The binder covered a surface made mostly of loops, together with a few strand residues, on an F5/8 type C domain-containing protein from Diacronema lutheri. Aromatic and aliphatic side chains lay there among histidines and charged groups. The binder was a nanobody of 114 residues. All structures and binding outcomes described here came from computation, and none was measured.

Target sequence: MSDNLASAENGGQALIATSWDQAHPPEHAIDGDDATFWVTTGMFPQELVVTLPASSAVARVMLRSVGIRRISIHACPTEQPGAYDTVLPETEIADGAGSRQSEVFTVKMEAVRHVKLVIHAGWDHFVAVNDIRLDGRKLD

Starting binder: QVQLQESGGGLVQAGGSLRLSCAASGSKISKLIAGWYRQAPGKQREFVAISLEGSTDYAGSVKGRFTISRDNAKNTVYLQMNSLEPEDTAVYYCNVLKEMRIYWGQGTQVTVSA

Residues were numbered sequentially along each chain, without an antibody numbering scheme. The nanobody met the target through its three complementarity-determining loops (CDR1, CDR2 and CDR3) and through framework residues Tyr37 and Phe47. A script chose the mutations, and each mutant was made from and compared with the best design so far, called the template.

## Mutant 1: positions 50 and 101

The binder mutations were isoleucine 50 to phenylalanine in CDR2 and arginine 101 to lysine in CDR3. Ile50 had rested against target His125 and Phe126, while Arg101 only grazed target Gly98 and Ser99. The pair likely made the nanobody a looser binder than the template, which was retained. No reliable complex emerged. A phenyl ring may have crowded the target's rings, although the lysine could also have contributed.

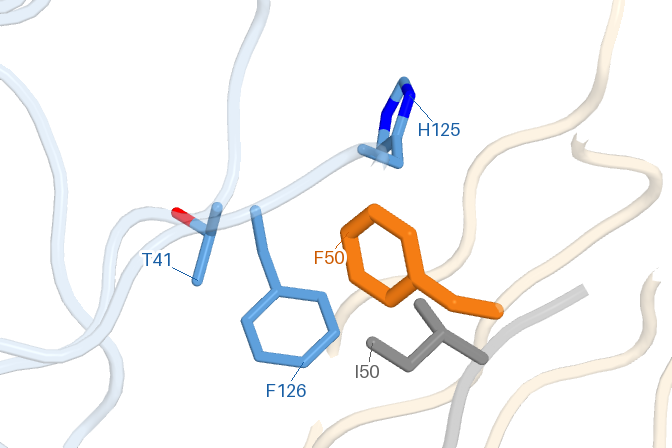
Isoleucine 50 to phenylalanine near target Thr41, His125 and Phe126, with the old side chain gray, the new one orange and target residues blue. Dashes in these pictures mark polar contacts in a single prediction; the text counts only contacts that most of the models share.

## Mutant 2: positions 53 and 101

Glutamate 53 to phenylalanine, in CDR2, was combined with arginine 101 to leucine. Glu53 had lain against target Ala23, and Arg101 at the edge of the interface. When these mutations were introduced, predicted affinity fell, and both were discarded. The binding mode was uncertain, so the cost of replacing either charged residue with a hydrophobic one remained unresolved.

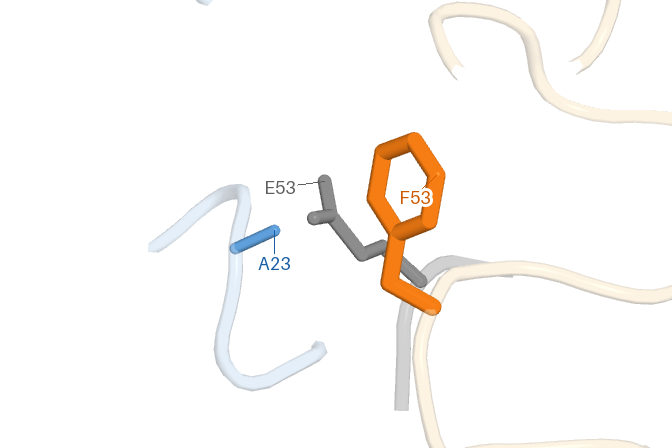
Glutamate 53 to phenylalanine beside target Ala23, with the mutant laid onto the template's pose.

## Mutant 3: positions 33 and 57

Isoleucine 33 to phenylalanine, in CDR1, accompanied aspartate 57 to lysine, in CDR2. Ile33 had contacted target His24, Phe37 and Val39, whereas Asp57 brushed target Thr41 and His125. The mutations left the nanobody a weaker binder in the prediction, and the template stood. The complex could not be placed with confidence. Either added bulk at 33 or charge reversal at 57 might have been responsible.

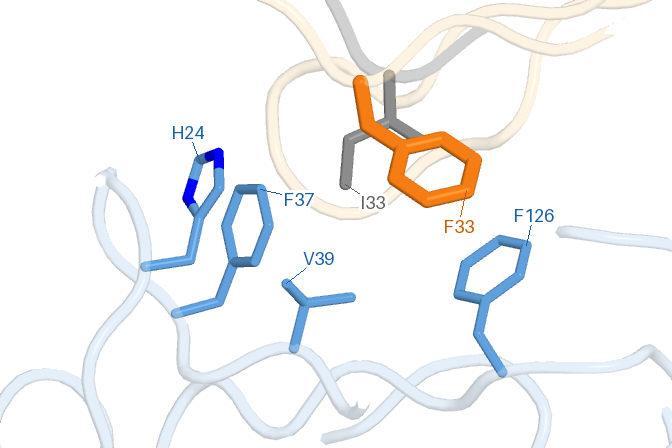
Isoleucine 33 to phenylalanine among target His24, Phe37, Val39 and Phe126.

## Mutant 4: position 55

Serine 55 to glycine removed a CDR2 side chain that had made only glancing contact with target Asp21. Following this mutation, the nanobody was expected to bind more tightly, and it became the template. Gly55 had no consistent target contact, but the backbone of neighbouring Gly54 gained a hydrogen bond to Asp21. Glycine's conformational freedom probably let the loop turn toward the carboxylate.

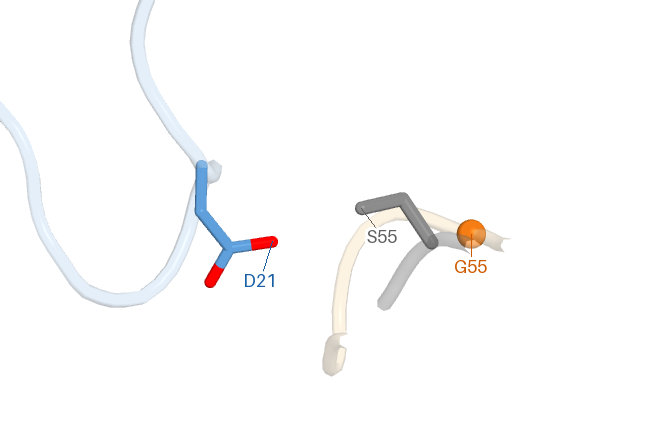
Serine 55 to glycine near target Asp21.

## Mutant 5: position 100

Methionine 100 to asparagine altered a CDR3 residue that had nestled among target Phe37, Ser65, Val66, Arg100, Ala128 and Asn130. With asparagine, the binder was predicted to hold the target far less firmly, so methionine was kept. No dependable pose was found. A short, polar amide was presumably unable to fill this partly hydrophobic pocket or repay the cost of shedding its water.

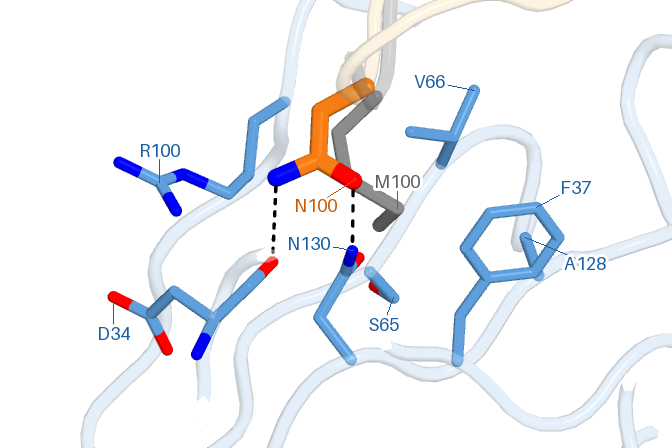
Methionine 100 to asparagine amid target Phe37, Ser65, Val66, Arg100, Ala128 and Asn130.

## Mutant 6: positions 53 and 57

Glutamate 53 to proline was paired with aspartate 57 to glutamate. Glu53 had contacted target Ala23, and Asp57 had scarcely reached target His125. Together they likely made the nanobody a much tighter binder, and both entered the template. Pro53 lay against target Asp21 and Ala23. Glu57 rested on target Thr41 and hydrogen-bonded to His125 and the Gly42 backbone. Proline may have stiffened the loop and removed a negative charge near Asp21, while glutamate's extra methylene plausibly brought its carboxylate within bonding distance. Their separate contributions were unknown.

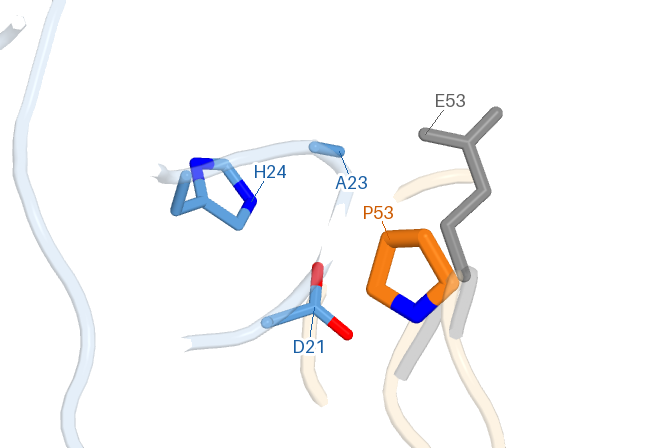
Glutamate 53 to proline beside target Asp21, Ala23 and His24.

## Mutant 7: positions 54 and 99

Glycine 54 to threonine was made with glutamate 99 to aspartate, in CDR3. Gly54 had bonded to target Asp21 through its backbone, and Glu99 had skimmed target Arg100. On their introduction, computed affinity rose, and both were carried forward. Thr54 preserved the backbone bond and added side-chain hydrogen bonding and packing with Asp21, while Asp99 stayed marginal. Elsewhere, binder Ile33 gained contact with target Phe37, and binder Leu52 lost contact with Asp21. The threonine hydroxyl offered a plausible explanation, though it was never tested alone.

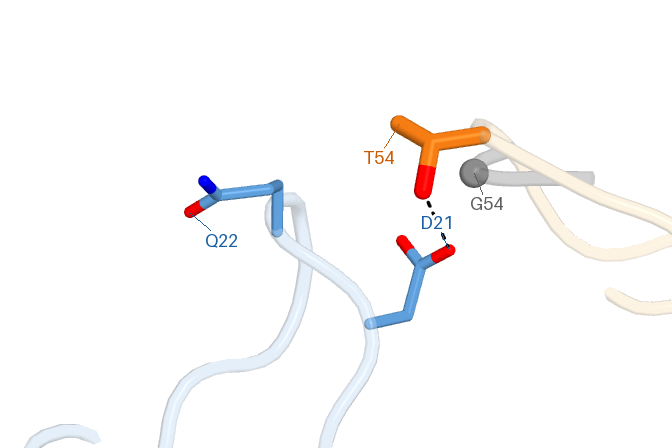
Glycine 54 to threonine near target Asp21 and Gln22.

## Mutant 8: positions 53 and 101

Proline 53 to tryptophan was combined with arginine 101 to asparagine. Pro53 had fitted against target Asp21, Ala23 and His24, while Arg101 lightly touched target Val66, Gly98 and Ser99. The pair left the nanobody a far weaker predicted binder and was dropped. Its placement was unreliable. The indole may have been too large for proline's niche, but loss of arginine remained an alternative explanation, as in mutants 1 and 2.

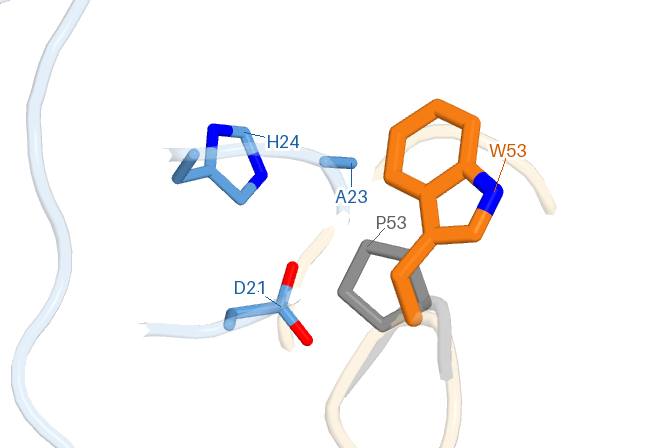
Proline 53 to tryptophan beside target Asp21, Ala23 and His24.

## Mutant 9: position 100

Methionine 100 to leucine placed another hydrophobic residue in the pocket formed by target Phe37, Ser65, Val66, Arg100, Ala128 and Asn130. Following this mutation, the nanobody was expected to bind much less tightly, and the template was unchanged. Leu100 kept most of these partners but lost Ser65 and Ala128, although binder Ile102 gained packing on target Gly98. Considered alongside asparagine, this suggested that the pocket needed methionine's long, unbranched reach as well as its hydrophobicity.

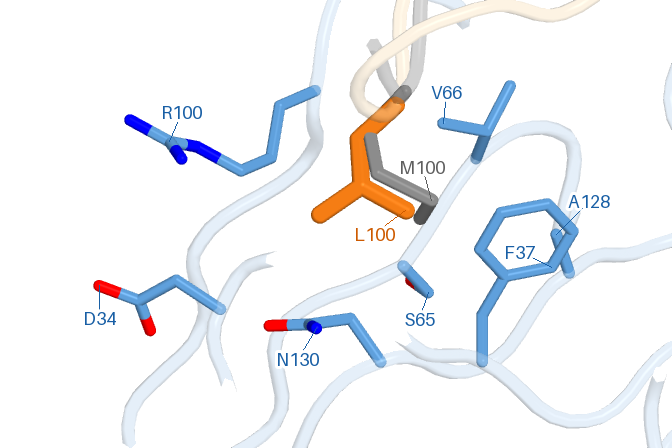
Methionine 100 to leucine amid target Phe37, Ser65, Val66, Arg100, Ala128 and Asn130.

## Mutant 10: positions 33 and 100

Isoleucine 33 to tyrosine accompanied methionine 100 to tryptophan. Ile33 had contacted target Phe37, Val39 and Phe126, and Met100 had occupied its pocket beside the same Phe37. With both mutations, the modelled binder held the target far less firmly, and neither was kept. No convincing arrangement was obtained. Large, rigid rings may have overfilled one or both sites.

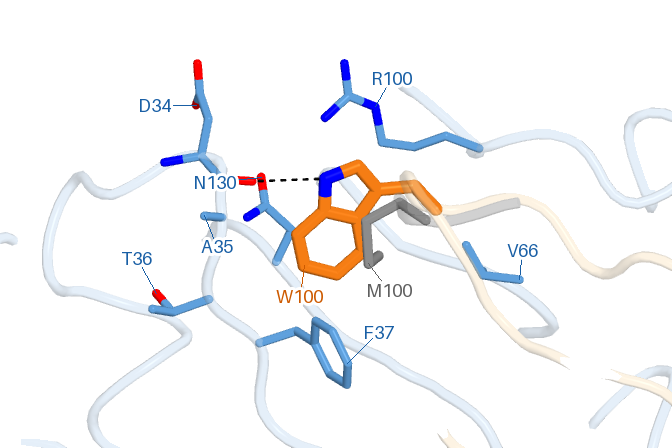
Methionine 100 to tryptophan near target Phe37, Val66, Arg100 and Asn130.

## Mutant 11: positions 54 and 97

Threonine 54 to isoleucine was paired with leucine 97 to glycine, in CDR3. Thr54 had hydrogen-bonded to target Asp21, and Leu97 had covered target Phe37, Val66 and Phe126. These mutations likely made the nanobody a much looser binder than the template and were set aside. The pose was indeterminate. Isoleucine lacked the hydroxyl and glycine could have left a hydrophobic cavity, so either might have accounted for the loss.

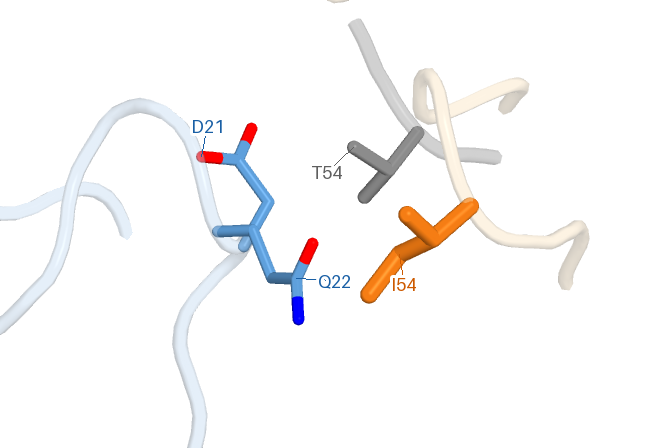
Threonine 54 to isoleucine near target Asp21 and Gln22.

## Mutant 12: position 52

Leucine 52 to asparagine changed a CDR2 residue that by then leaned on target Thr41. When asparagine was put into the binder, predicted affinity fell sharply, so leucine remained. The mutant had no well-defined pose. Leucine's modest contact did not explain so large an effect, although it may also have supported the shape of the loop.

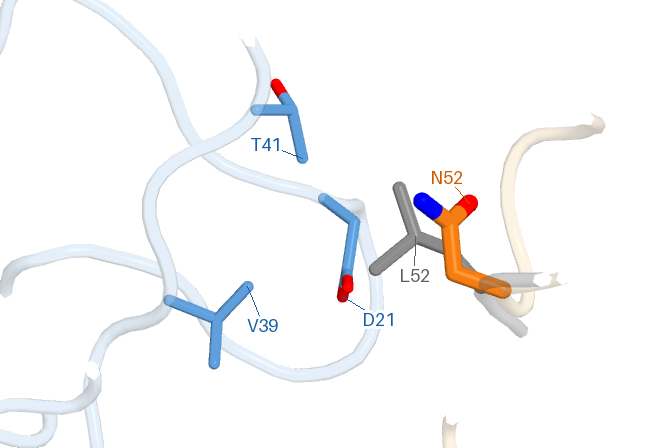
Leucine 52 to asparagine near target Asp21, Val39 and Thr41.

## Mutant 13: position 57

Glutamate 57 to tyrosine replaced the residue that had rested on target Thr41 and hydrogen-bonded to His125 and the Gly42 backbone. Tyrosine left the nanobody a much weaker binder by computation and was not adopted. No trustworthy complex was produced. A bulky, neutral phenol probably could not reproduce the bonds of a carboxylate held at glutamate's length.

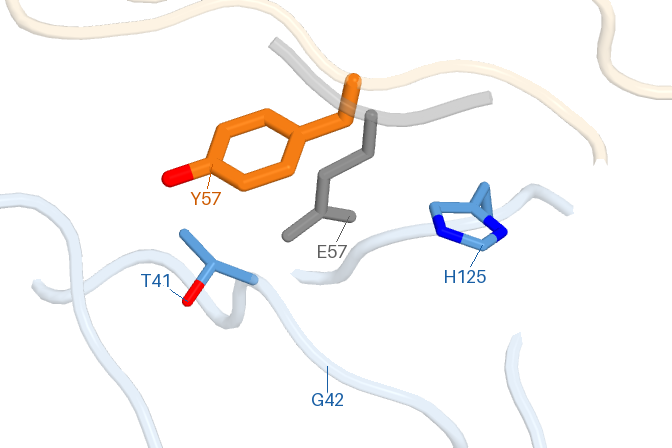
Glutamate 57 to tyrosine beside target Thr41, Gly42 and His125.

## Mutant 14: positions 33 and 97

Isoleucine 33 to arginine was combined with leucine 97 to valine. Both original residues had contacted target Phe37 and Phe126, with Ile33 also reaching Val39 and Leu97 reaching Val66. Following these mutations, the nanobody was predicted to bind far less tightly, and the template was retained. Its orientation was uncertain. Burying a charge on this hydrophobic patch, shortening the side chain at 97, or both, may have disrupted the fit.

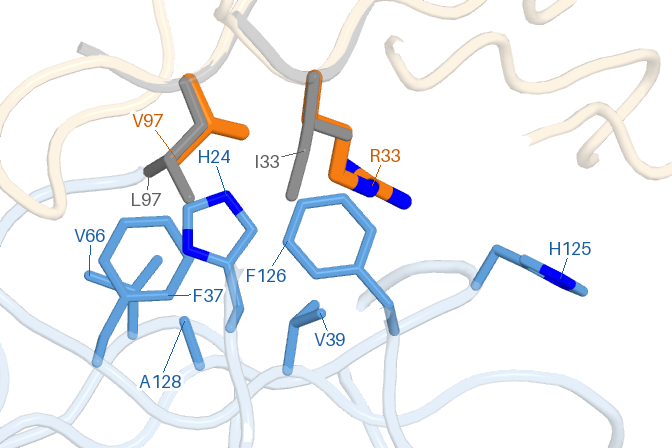
Isoleucine 33 to arginine and leucine 97 to valine near target Phe37, Val39, Val66 and Phe126, with the mutant laid onto the template's pose.

## Mutant 15: position 53

Proline 53 to valine substituted a side chain of similar size for the ring that had lain against target Asp21, Ala23 and His24. With valine, the binder was predicted to hold the target less firmly, and proline stayed. Val53 retained only Ala23. Binder Thr54 gained contact with target Gln22, but binder Ile33, Glu57 and Leu97 lost their packing on target Phe37, Thr41 and Val66, respectively. These scattered losses suggested that proline's constrained backbone helped seat the whole nanobody.

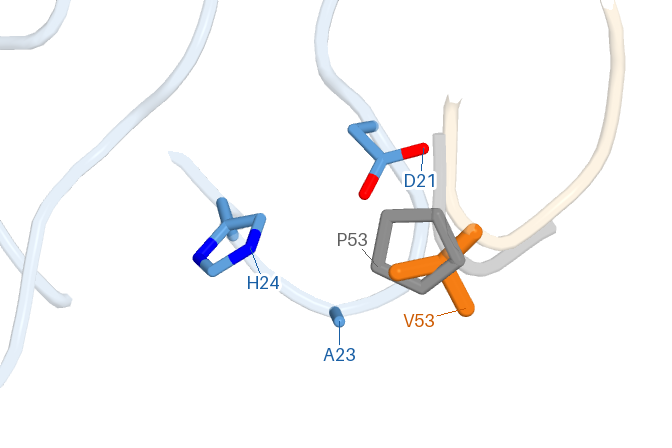
Proline 53 to valine beside target Asp21, Ala23 and His24.

## Mutant 16: positions 31 and 102

Lysine 31 to glycine, in CDR1, accompanied isoleucine 102 to leucine, in CDR3. Lys31 had no persistent target contact, whereas Ile102 had touched target Val66 and formed a backbone hydrogen bond with the backbone of Gly98. The pair likely made the nanobody a tighter binder, and this mutant became the template. Gly31 remained out of contact. Leu102 kept isoleucine's interactions and also packed against Gly98, while binder Trp104 gained contact with target Asp124. Leucine's more distal branching may have fitted better, though an indirect effect of glycine could not be excluded.

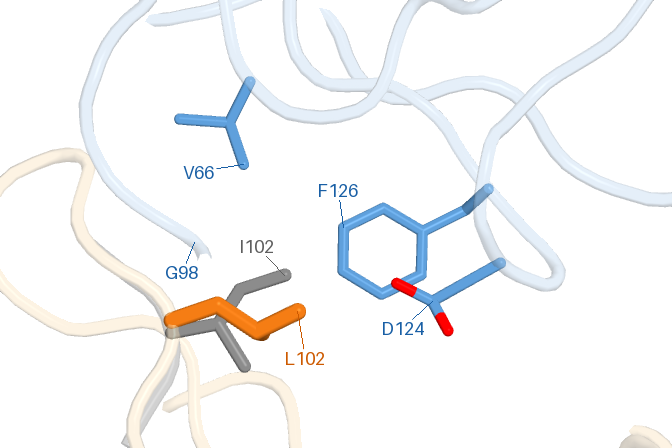
Isoleucine 102 to leucine near target Val66, Gly98, Asp124 and Phe126.

## Mutant 17: positions 57 and 97

Glutamate 57 to tyrosine was paired with leucine 97 to aspartate. Glu57 had engaged target Thr41, Gly42 and His125, and Leu97 had covered target Phe37, Val66 and Phe126. When both mutations were introduced, computed affinity fell steeply, and they were discarded. No credible pose resulted. Tyrosine alone had already caused a large predicted loss, so any further penalty from placing a carboxylate among hydrophobic residues could only be inferred.

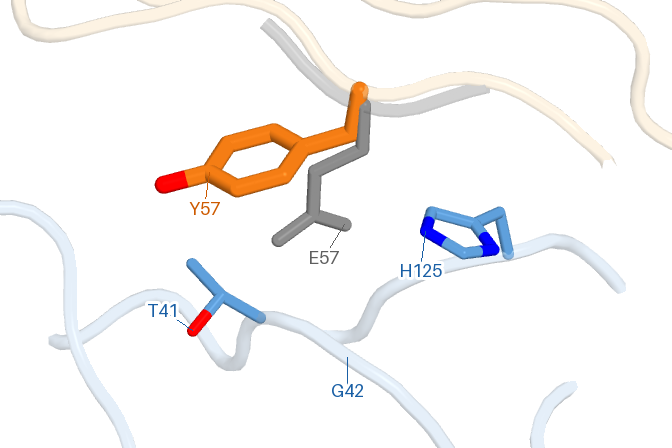
Glutamate 57 to tyrosine beside target Thr41, Gly42 and His125, with the mutant laid onto the template's pose.

## The preferences of the target

Mutant 16 was the best design overall, with a confidently modelled interface and far stronger predicted binding than the starting nanobody. It carried Gly31, Pro53, Thr54, Gly55, Glu57, Asp99 and Leu102 as its mutations.

Final binder: QVQLQESGGGLVQAGGSLRLSCAASGSKISGLIAGWYRQAPGKQREFVAISLPTGTEYAGSVKGRFTISRDNAKNTVYLQMNSLEPEDTAVYYCNVLKDMRLYWGQGTQVTVSA

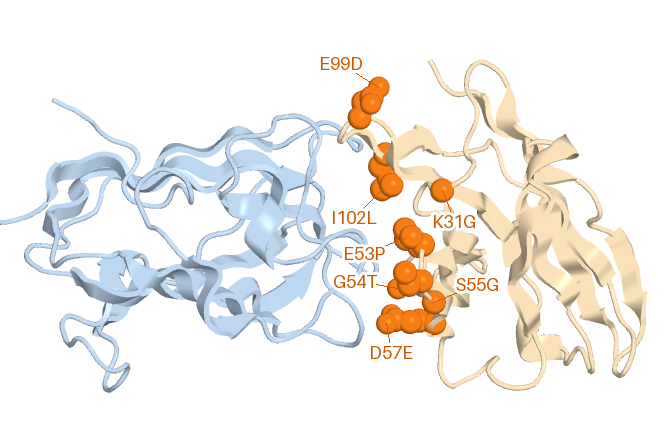
The final complex, with the target pale blue, the binder pale orange and side chains that differ from the start shown as orange spheres.

The predictions favored aliphatic residues over the target's hydrophobic patch of Phe37, Val39, Val66 and Phe126: binder Ile33, Leu97 and Leu102, with the long, flexible Met100 reaching Ser65 and Ala128. Around target Asp124 and His125, the model placed binder Tyr37, Phe47, Ile50 and Trp104, with Arg45 forming a salt bridge to Asp124. Of these, only Ile50 was mutated.

In CDR2, the predictions favored leucine at 52, a rigid proline at 53, a hydrogen-bond donor at 54 facing target Asp21, glycine at 55, and glutamate at 57 reaching target Gly42 and His125. Single mutants argued against asparagine or leucine at 100, asparagine at 52, valine at 53 and tyrosine at 57. On the weaker evidence of paired mutations, the predictions also favored keeping binder Arg101 and avoiding aromatic rings at 33, 50, 53 and 100, charges at 33 and 97, and smaller residues at 97.